# Designing an antibody Fv against an alkylhydroperoxidase

The target is an alkylhydroperoxidase from unclassified Gemmatimonadota, or possibly one domain of it.

Target sequence: MRYDAFRKRLVEAVLHAPGETPEALRRAVLDHGSTPPALASYVDTVKRHAYKVTDADIVSLQQAGQSDDTLFEITVAAAVGAALHRLDRGMAALRGEEPD

Starting Fv, numbered sequentially along each chain: VH: QVQLPESGPRLVKPSETLSLTCSVSGESISIILYAWTWIRQHPGKGLEWIGNIFHNGKTDYSPSLKTRLTISIDTSKNQFYLRLNSATAADTAVYYCARLAAIITVKKNGNPEEDVWGQGTTVTVSS VL: DIVMTQSPLSLPVTPGEPASISCRSSQSHLPKNSVTFVDWYLQKPGQSPQLLIYLTSYRFSGVPDRFSGSGSGTYFTLKISRVEAEDVGVYYCMQYLQGTETFGQGTKVEIK

Computed backbone of the complex, before any changes:
Amino acid sequence: MRYDAFRKRLVEAVLHAPGETPEALRRAVLDHGSTPPALASYVDTVKRHAYKVTDADIVSLQQAGQSDDTLFEITVAAAVGAALHRLDRGMAALRGEEPD
Amino acid sequence: QVQLPESGPRLVKPSETLSLTCSVSGESISIILYAWTWIRQHPGKGLEWIGNIFHNGKTDYSPSLKTRLTISIDTSKNQFYLRLNSATAADTAVYYCARLAAIITVKKNGNPEEDVWGQGTTVTVSS
Amino acid sequence: DIVMTQSPLSLPVTPGEPASISCRSSQSHLPKNSVTFVDWYLQKPGQSPQLLIYLTSYRFSGVPDRFSGSGSGTYFTLKISRVEAEDVGVYYCMQYLQGTETFGQGTKVEIK
Repeated sequence: MRYDAFRKRLVEAVLHAPGETPEALRRAVLDHGSTPPALASYVDTVKRHAYKVTDADIVSLQQAGQSDDTLFEITVAAAVGAALHRLDRGMAALRGEEPD
Repeated sequence: QVQLPESGPRLVKPSETLSLTCSVSGESISIILYAWTWIRQHPGKGLEWIGNIFHNGKTDYSPSLKTRLTISIDTSKNQFYLRLNSATAADTAVYYCARLAAIITVKKNGNPEEDVWGQGTTVTVSS
Repeated sequence: DIVMTQSPLSLPVTPGEPASISCRSSQSHLPKNSVTFVDWYLQKPGQSPQLLIYLTSYRFSGVPDRFSGSGSGTYFTLKISRVEAEDVGVYYCMQYLQGTETFGQGTKVEIK
């Protein structure tokens, strides 16, 4: 299926492409798994209220010593995780999967 | 250099509220990628996590303490606080505040960021 | 509530020998494919705890390579390939899950 192949490629790009952050951490972010508490707060903001992440917030993260590549990888994993969750719910609805 | 001294009464009567202040110096408590943490260590025992607070006031509480526990933050004073209601002798411990190193705070220049712990303050709950 | 159980609670060692500490989580109620992590801390005598291992297997900066962590699911291990006298103290595993953090009881490592 064209949709299944696209979904798989997107997940592979997030999880298995070379990156600075541990793959297991990106997987936890993508799948709403456990992450360190301070990171969990950031990930939740990206997933639920991305508009509340300000330029000042990003500057403060950089001043706290985060590399740009680390922030990018985590932010992408969070955003993709949120998007896939919404897409999966939409696909379930299209297939007529009703709660019983 | 970042320092996190704890302050507050060292003796608390049973049923009263245990209240502590952590005063943060050397950096802003408003930095969004840190968890500001309370941890205690009972006499002769190991570490027990109490709870976290973040710059935006969101909290995580230990389930065993949640019903008696309030953690709050005042960014204008660069302080965060512990309140534990209805104290009992079981609350006697050394109390630490901490900024625990987040695993994603590896500095751009390669310098590691270490945990910062207060010196600890002993609180005794006794008649 | 999550309980982290460490074994052994006391570990006398001879310098130069390997040591191993295990940590077991009571989190059996979680989905089978949930990703979980454990951090390891050392509290040396008279000092505050210091981070050794994060995300189960990553050494914190400055930690000697004789320390290694492994594990998944509910069972995690810290290994010291060759114990040195400076490694004495109390070792704690800690798990963070669903907004809570839980320390194990501690393992006291001391020279025989």

All structures and effects here are computed predictions, and none has been confirmed by experiment.

## The loops facing target L61 and P22

The first variant, heavy L33K/K107L, has a much lower predicted affinity than the starting design. Heavy L33 originally rests against target L61, while heavy K107 only grazes target A64 and G65. The variant cannot be placed reliably on the target, so its new contacts are unknown. Putting a charge into a leucine-to-leucine contact is the likelier problem, though the two edits are not tested separately.

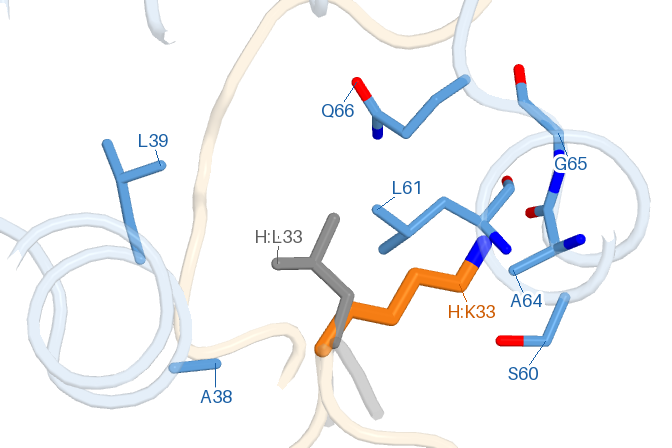
Heavy L33K near target L39, L61 and Q66, laid onto the earlier design's pose, with the old side chain in gray, the new one in orange and target residues in blue. Throughout, dashed lines are the polar contacts of just the one model drawn; some don't hold up in repeat predictions, and the text doesn't count them.

With light V35H/Y96L, predicted affinity decreases. In the starting design, light V35 sits against target R27 and A28, and light Y96 covers target T35, P36 and P37. Aromatic rings pair well with prolines, and leucine offers no such flat face, while histidine is larger and more polar than valine. Either change could explain why this variant's position on the target is uncertain.

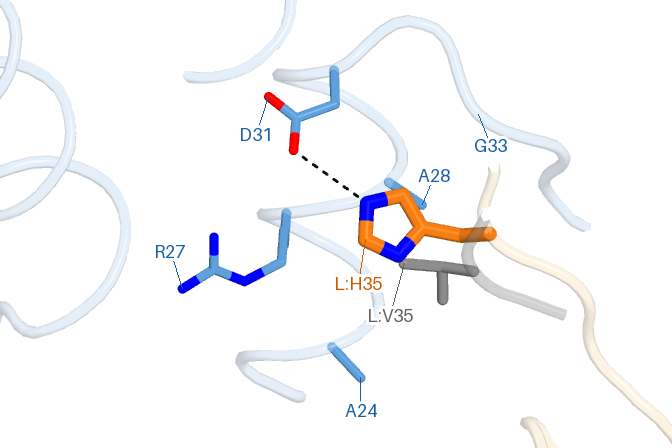
Light V35H beside target A24, R27 and A28.

Heavy A35R together with light L55F/Y58Q/L97N ranks far worse. Before the edits, heavy A35 meets target A38, light L55 lies against target P22 and L25, light Y58 also touches P22, and light L97 skims target S34. No dependable pose emerges afterward. Arginine may be too large for an alanine-to-alanine contact, and the nonpolar cover over target P22 is altered from two sides at once.

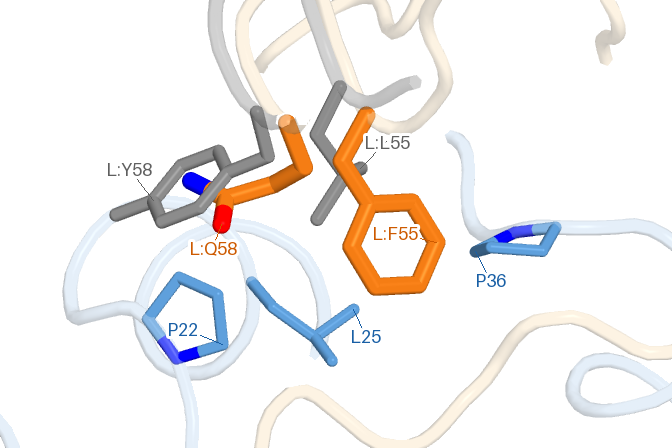
Light L55F/Y58Q with target P22, L25 and P36.

The variant pairing heavy I32S with light Y58L is expected to be a much weaker binder, and its docking is unresolved. Serine removes most of the hydrocarbon that heavy I32 presents to target D57 and L61. Leucine takes away the ring that light Y58 holds against target P22. Both edits plausibly thin out useful packing, and the starting design remains the best so far.

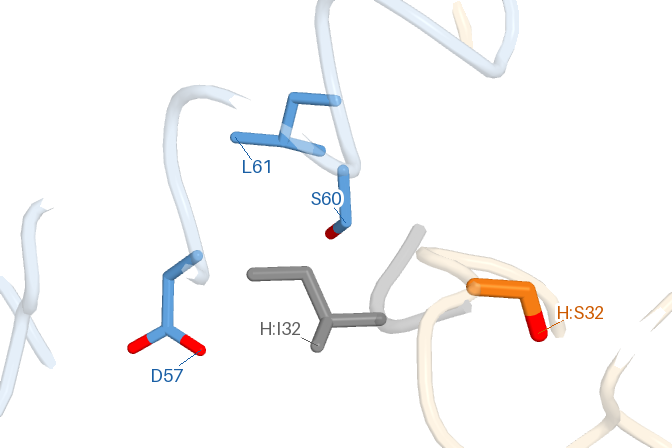
Heavy I32S near target D57, S60 and L61, laid onto the earlier design's pose.

## Around target A38 and the A24–A28 helix face

Heavy Y34F/F54Y/N56T/T105Y leaves predicted affinity about the same. Heavy Y54 keeps the phenylalanine's contacts with target P37, A38 and S41, suggesting that this site accepts either ring. Heavy 34 stays marginal, brushing target A38 and Q66 instead of A38 and A64, and heavy 56 loses a faint touch on target S41. Heavy Y105 settles against target L61 and Q66, where threonine hardly reached Q66. That extra contact brings no net gain, and none of these edits is kept.

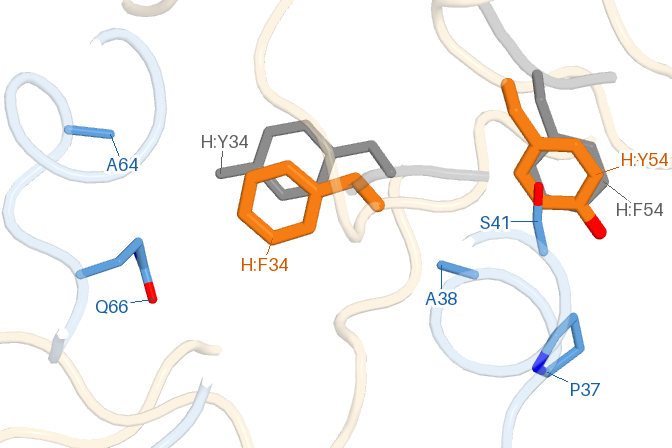
Heavy F54Y/Y34F with target P37, A38, S41, A64 and Q66.

Predicted affinity increases with heavy K108Y and light V35I. Light I35 retains valine's contacts with target R27 and A28 and extends to A24. Heavy 108 gives up its backbone hydrogen bond to target G65, and the tyrosine finds no lasting partner.

Nearby, however, heavy T105 and V106 both gain hydrogen bonds to the backbone of target E20, and V106 also nestles against that residue. The benefit may come from a repositioned CDR-H3, from the slightly larger light-chain side chain, or from both. The two edits are carried forward in the new best design so far.

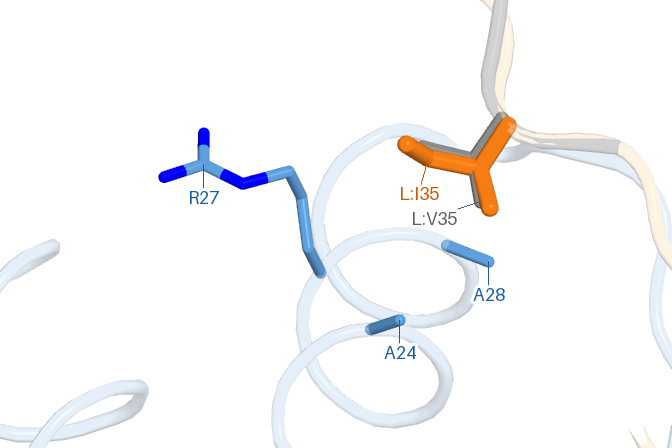
Light V35I against target A24, R27 and A28.

Heavy I31L/Y34Q with light Y58L/Y96D ranks far worse than that design and yields no trustworthy pose. Heavy I31 has only a glancing contact with target S60 and A64, but the other edits each remove an interface tyrosine. Heavy Y34 now leans on target A64, light Y58 on P22, and light Y96 on T35, P36 and P37. Aspartate looks especially ill suited to that proline-rich stretch, which offers no positive charge to compensate for burying it.

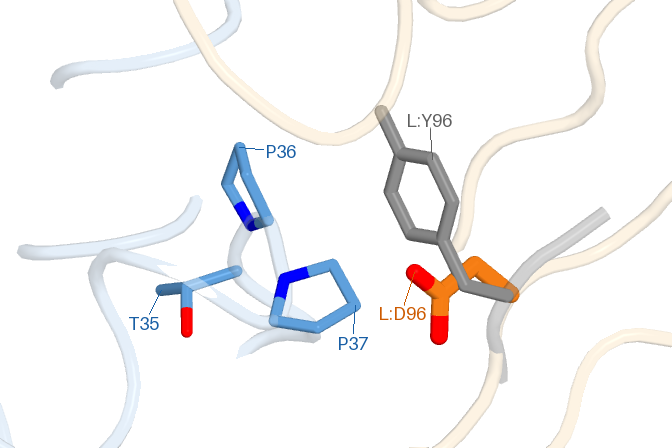
Light Y96D beside target T35, P36 and P37.

Combining heavy L33W with light I35M makes predicted affinity much lower. The tryptophan keeps leucine's contacts with target L39, L61 and Q66 and reaches L71 as well. Meanwhile, methionine holds target R27 and A28 but loses A24, and the backbone hydrogen bond between heavy V106 and target E20 disappears. One reading is that the bulky ring disturbs the fit of neighboring loops, although methionine could share the blame. Reaching more of the target does not by itself improve a design.

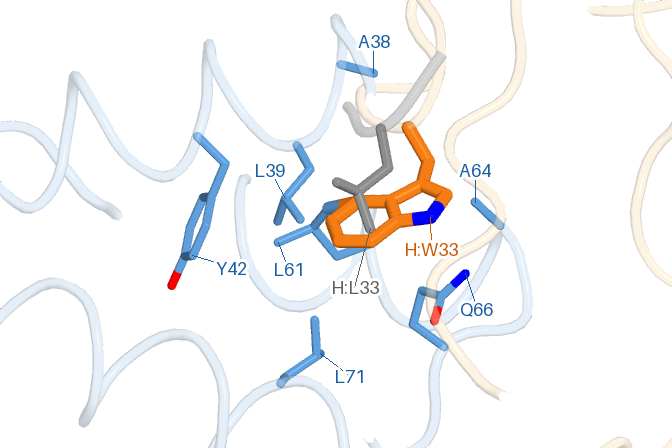
Heavy L33W among target L39, L61, Q66 and L71.

## The target L25–L39 patch and the CDR-H1 edge

Heavy I31K/I32V/I104F plus light I35L is expected to be a weaker binder. Heavy F104 fills the same patch as isoleucine, formed by target L25, L39, Q66 and T70, and adds I74. Heavy V32 still meets target D57 and L61, but the backbone hydrogen bond to S60 is gone. Heavy 31 remains peripheral, skimming target S60 and Q63 instead of S60 and A64.

Light L35 keeps target A24 and R27 but lets go of A28. Heavy V106 also loses its packing against target E20, as does light L55 against P22. These scattered losses appear to outweigh the phenylalanine's longer reach.

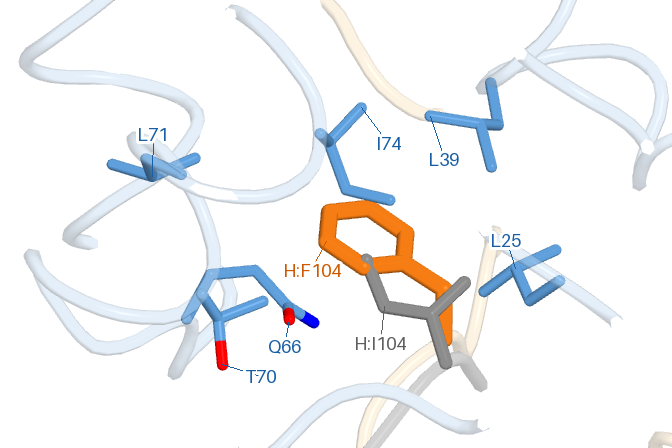
Heavy I104F surrounded by target L25, L39, Q66, T70, L71 and I74.

For heavy I104F with light I35Y, predicted affinity decreases sharply, and the binding pose becomes unclear. Both edits replace a compact isoleucine with a ring, one in the target L25–L39 patch and the other against target A24, R27 and A28. Since heavy F104 could still dock in the previous variant, the tyrosine or the combined bulk may be what overloads the fit.

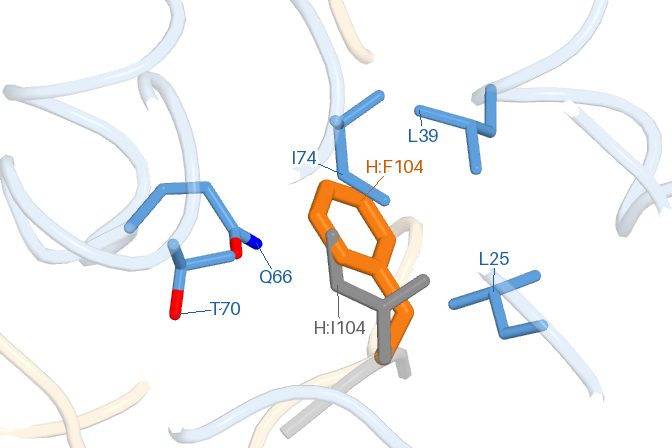
Heavy I104F with target L25, L39, Q66, T70 and I74.

Heavy S30G/I104F/V106L with light F37H also ranks far worse, without a reliable placement. Heavy S30 scarcely meets target S60, but heavy V106 bonds to the backbone of target E20 and contacts both E20 and P22. Light F37 covers target A24, L25 and A28, a nonpolar surface that probably suits histidine less well. Every variant containing heavy I104F has lost ground, though always alongside other edits.

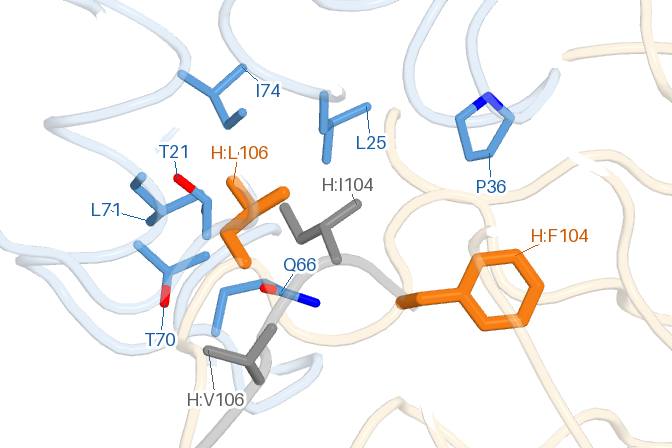
Heavy I104F/V106L near target T21, L25, T70 and I74, laid onto the earlier design's pose.

A much weaker binder is predicted from heavy I32T/Y34D. Heavy I32 had been lying against target D57 and L61, with a backbone hydrogen bond to S60, and heavy Y34 against target A64. The replacements give no clear pose. Threonine keeps isoleucine's branching but is smaller and polar, and aspartate puts a charge beside a methyl group, so both probably erode a mostly hydrophobic edge. The best design so far still carries just heavy K108Y and light V35I.

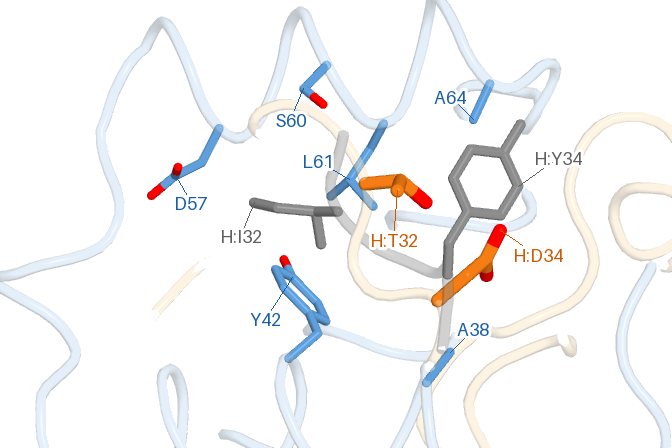
Heavy I32T/Y34D near target D57, S60, L61 and A64, laid onto the earlier design's pose.

## The CDR3 loops and their neighbors

Predicted affinity is higher with heavy E113I and light L97P. Where the glutamate touched only target A64, heavy I113 spreads across A64, G65 and Q66. This uncharged turn offers no salt bridge, so a nonpolar side chain may be the more comfortable neighbor. Light P97 brushes target S34 just as leucine did. Proline could help by stiffening its loop, but the contacts do not show this. Both edits join the best design so far.

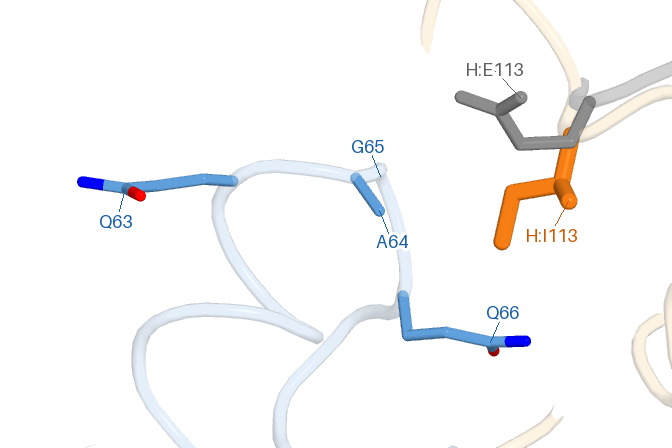
Heavy E113I alongside target Q63, A64, G65 and Q66.

Heavy V106A with light F37R/L55R/P97T has a far lower predicted affinity and no well-defined pose. Light F37 had covered target A24, L25 and A28, and light L55 had covered P22, L25 and P36. Two arginines converging on this hydrophobic surface are a likely cause. The variant also trims heavy V106, which touched target P22 and bonded to the E20 backbone, and removes the light-chain proline near target S34.

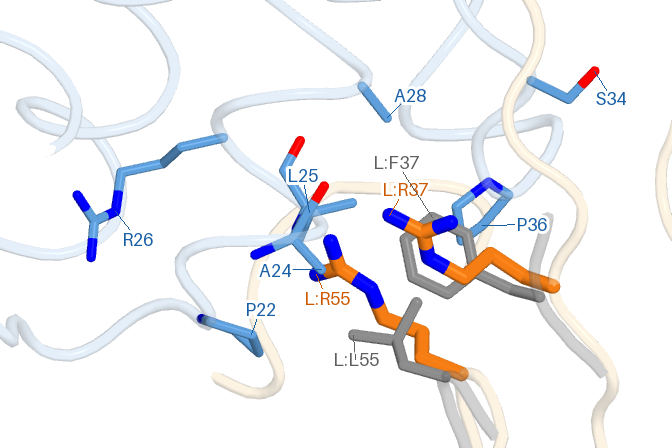
Light L55R/F37R around target P22, A24, L25 and A28, laid onto the earlier design's pose.

Heavy I104L/V106P with light I35V/E101Q is expected to be a stronger binder. Heavy L104 keeps target L25, L39 and T70 while releasing Q66. Heavy P106, which has no backbone NH, loses valine's hydrogen bond to target E20 and its contact with P22, and only grazes E20. Light 35 returns to valine and touches target A24 and R27, where isoleucine had come to touch only R27. Light Q101 stays against target P37, now without a charge.

Elsewhere, the backbone of heavy A102 gains a hydrogen bond to target Q66, and light Q98 bonds to the backbone of target H32 and G33. Heavy I113 slips off target A64, and light L55 off P22. The new bonds suggest a favorable resettling of both CDR3 loops, though no single edit can be credited. All four are carried forward.

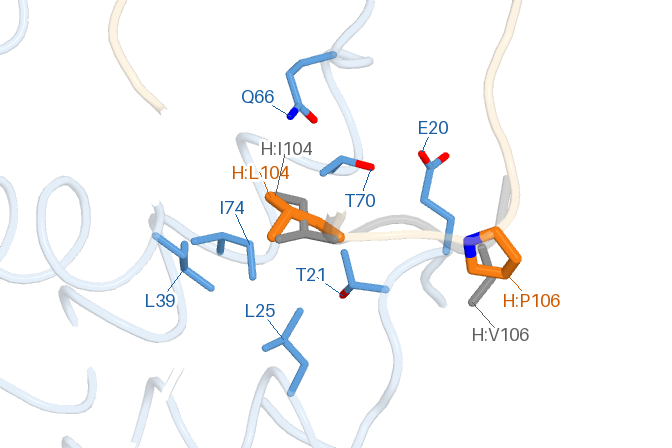
Heavy I104L/V106P with target E20, L25, L39 and T70.

With heavy F54L/A102V, the design ranks worse. Heavy L54 touches target A38 but gives up the ring's contacts with P37 and S41. Heavy V102 retains target A38, L39 and the backbone bond to Q66, and adds P36.

Around them, heavy I32 and L33 lose target Y42, and light L55 loses P36. In exchange, heavy I32 regains its bond to target S60, heavy Y34 meets A64 and heavy L104 meets Q66. The missing ring is a plausible cause, since tyrosine preserved its contacts earlier, but crowding by valine is also possible. Neither edit is kept.

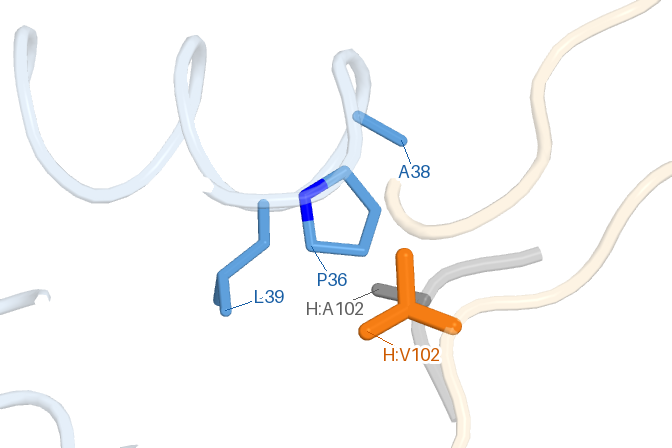
Heavy A102V beside target P36, A38 and L39.

## The whole interface

The best design overall carries heavy I104L/V106P/K108Y/E113I and light L97P/E101Q, with light 35 back at its original valine. Its predicted affinity is much higher than that of the starting design, and the modelled interface is moderately confident.

Final Fv: VH: QVQLPESGPRLVKPSETLSLTCSVSGESISIILYAWTWIRQHPGKGLEWIGNIFHNGKTDYSPSLKTRLTISIDTSKNQFYLRLNSATAADTAVYYCARLAAILTPKYNGNPIEDVWGQGTTVTVSS VL: DIVMTQSPLSLPVTPGEPASISCRSSQSHLPKNSVTFVDWYLQKPGQSPQLLIYLTSYRFSGVPDRFSGSGSGTYFTLKISRVEAEDVGVYYCMQYPQGTQTFGQGTKVEIK

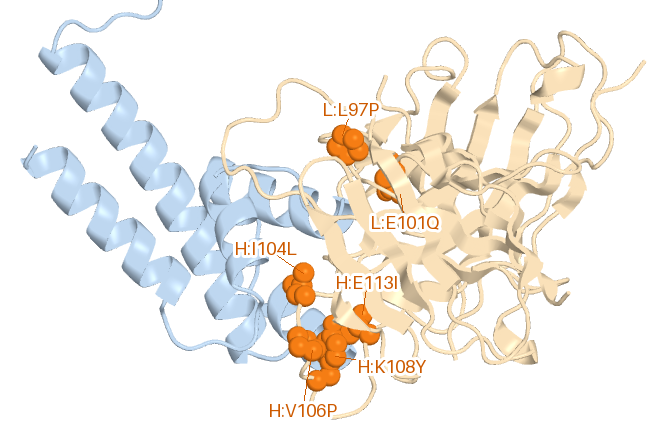
The final complex, with the target in pale blue, the binder in pale orange and side chains that differ from the start as orange spheres.

## What this target wants

The predictions favor a largely hydrophobic interface built from side chains of moderate size, although every variant combines edits and so the preferences at single positions are inferences. Heavy I32 and L33 cover target Y42 and L61, while small alanines at heavy 35 and 102 face target A38. Leucine or isoleucine suits heavy 104 against target L25 and L39, and isoleucine suits heavy 113 beside target G65 and Q66. On the light chain, valine or isoleucine at 35, F37 and L55 cover the helix face around target A24 and L25.

Rings are favored against the target's prolines: phenylalanine or tyrosine at heavy 54 on P37, light Y58 on P22, and light Y96 along T35 to P37. Polar contacts complete the modelled fit. Heavy T105 and light Q98 bond to the target backbone, the heavy A102 backbone bonds to target Q66, and heavy K58 forms a salt bridge with target D44.

The predictions argue against putting charges on the nonpolar patches, shrinking heavy I32 or stripping away the proline-facing rings. They also discourage large aromatics at heavy 33, heavy 104 and light 35, even when the bigger side chain reaches more of the target.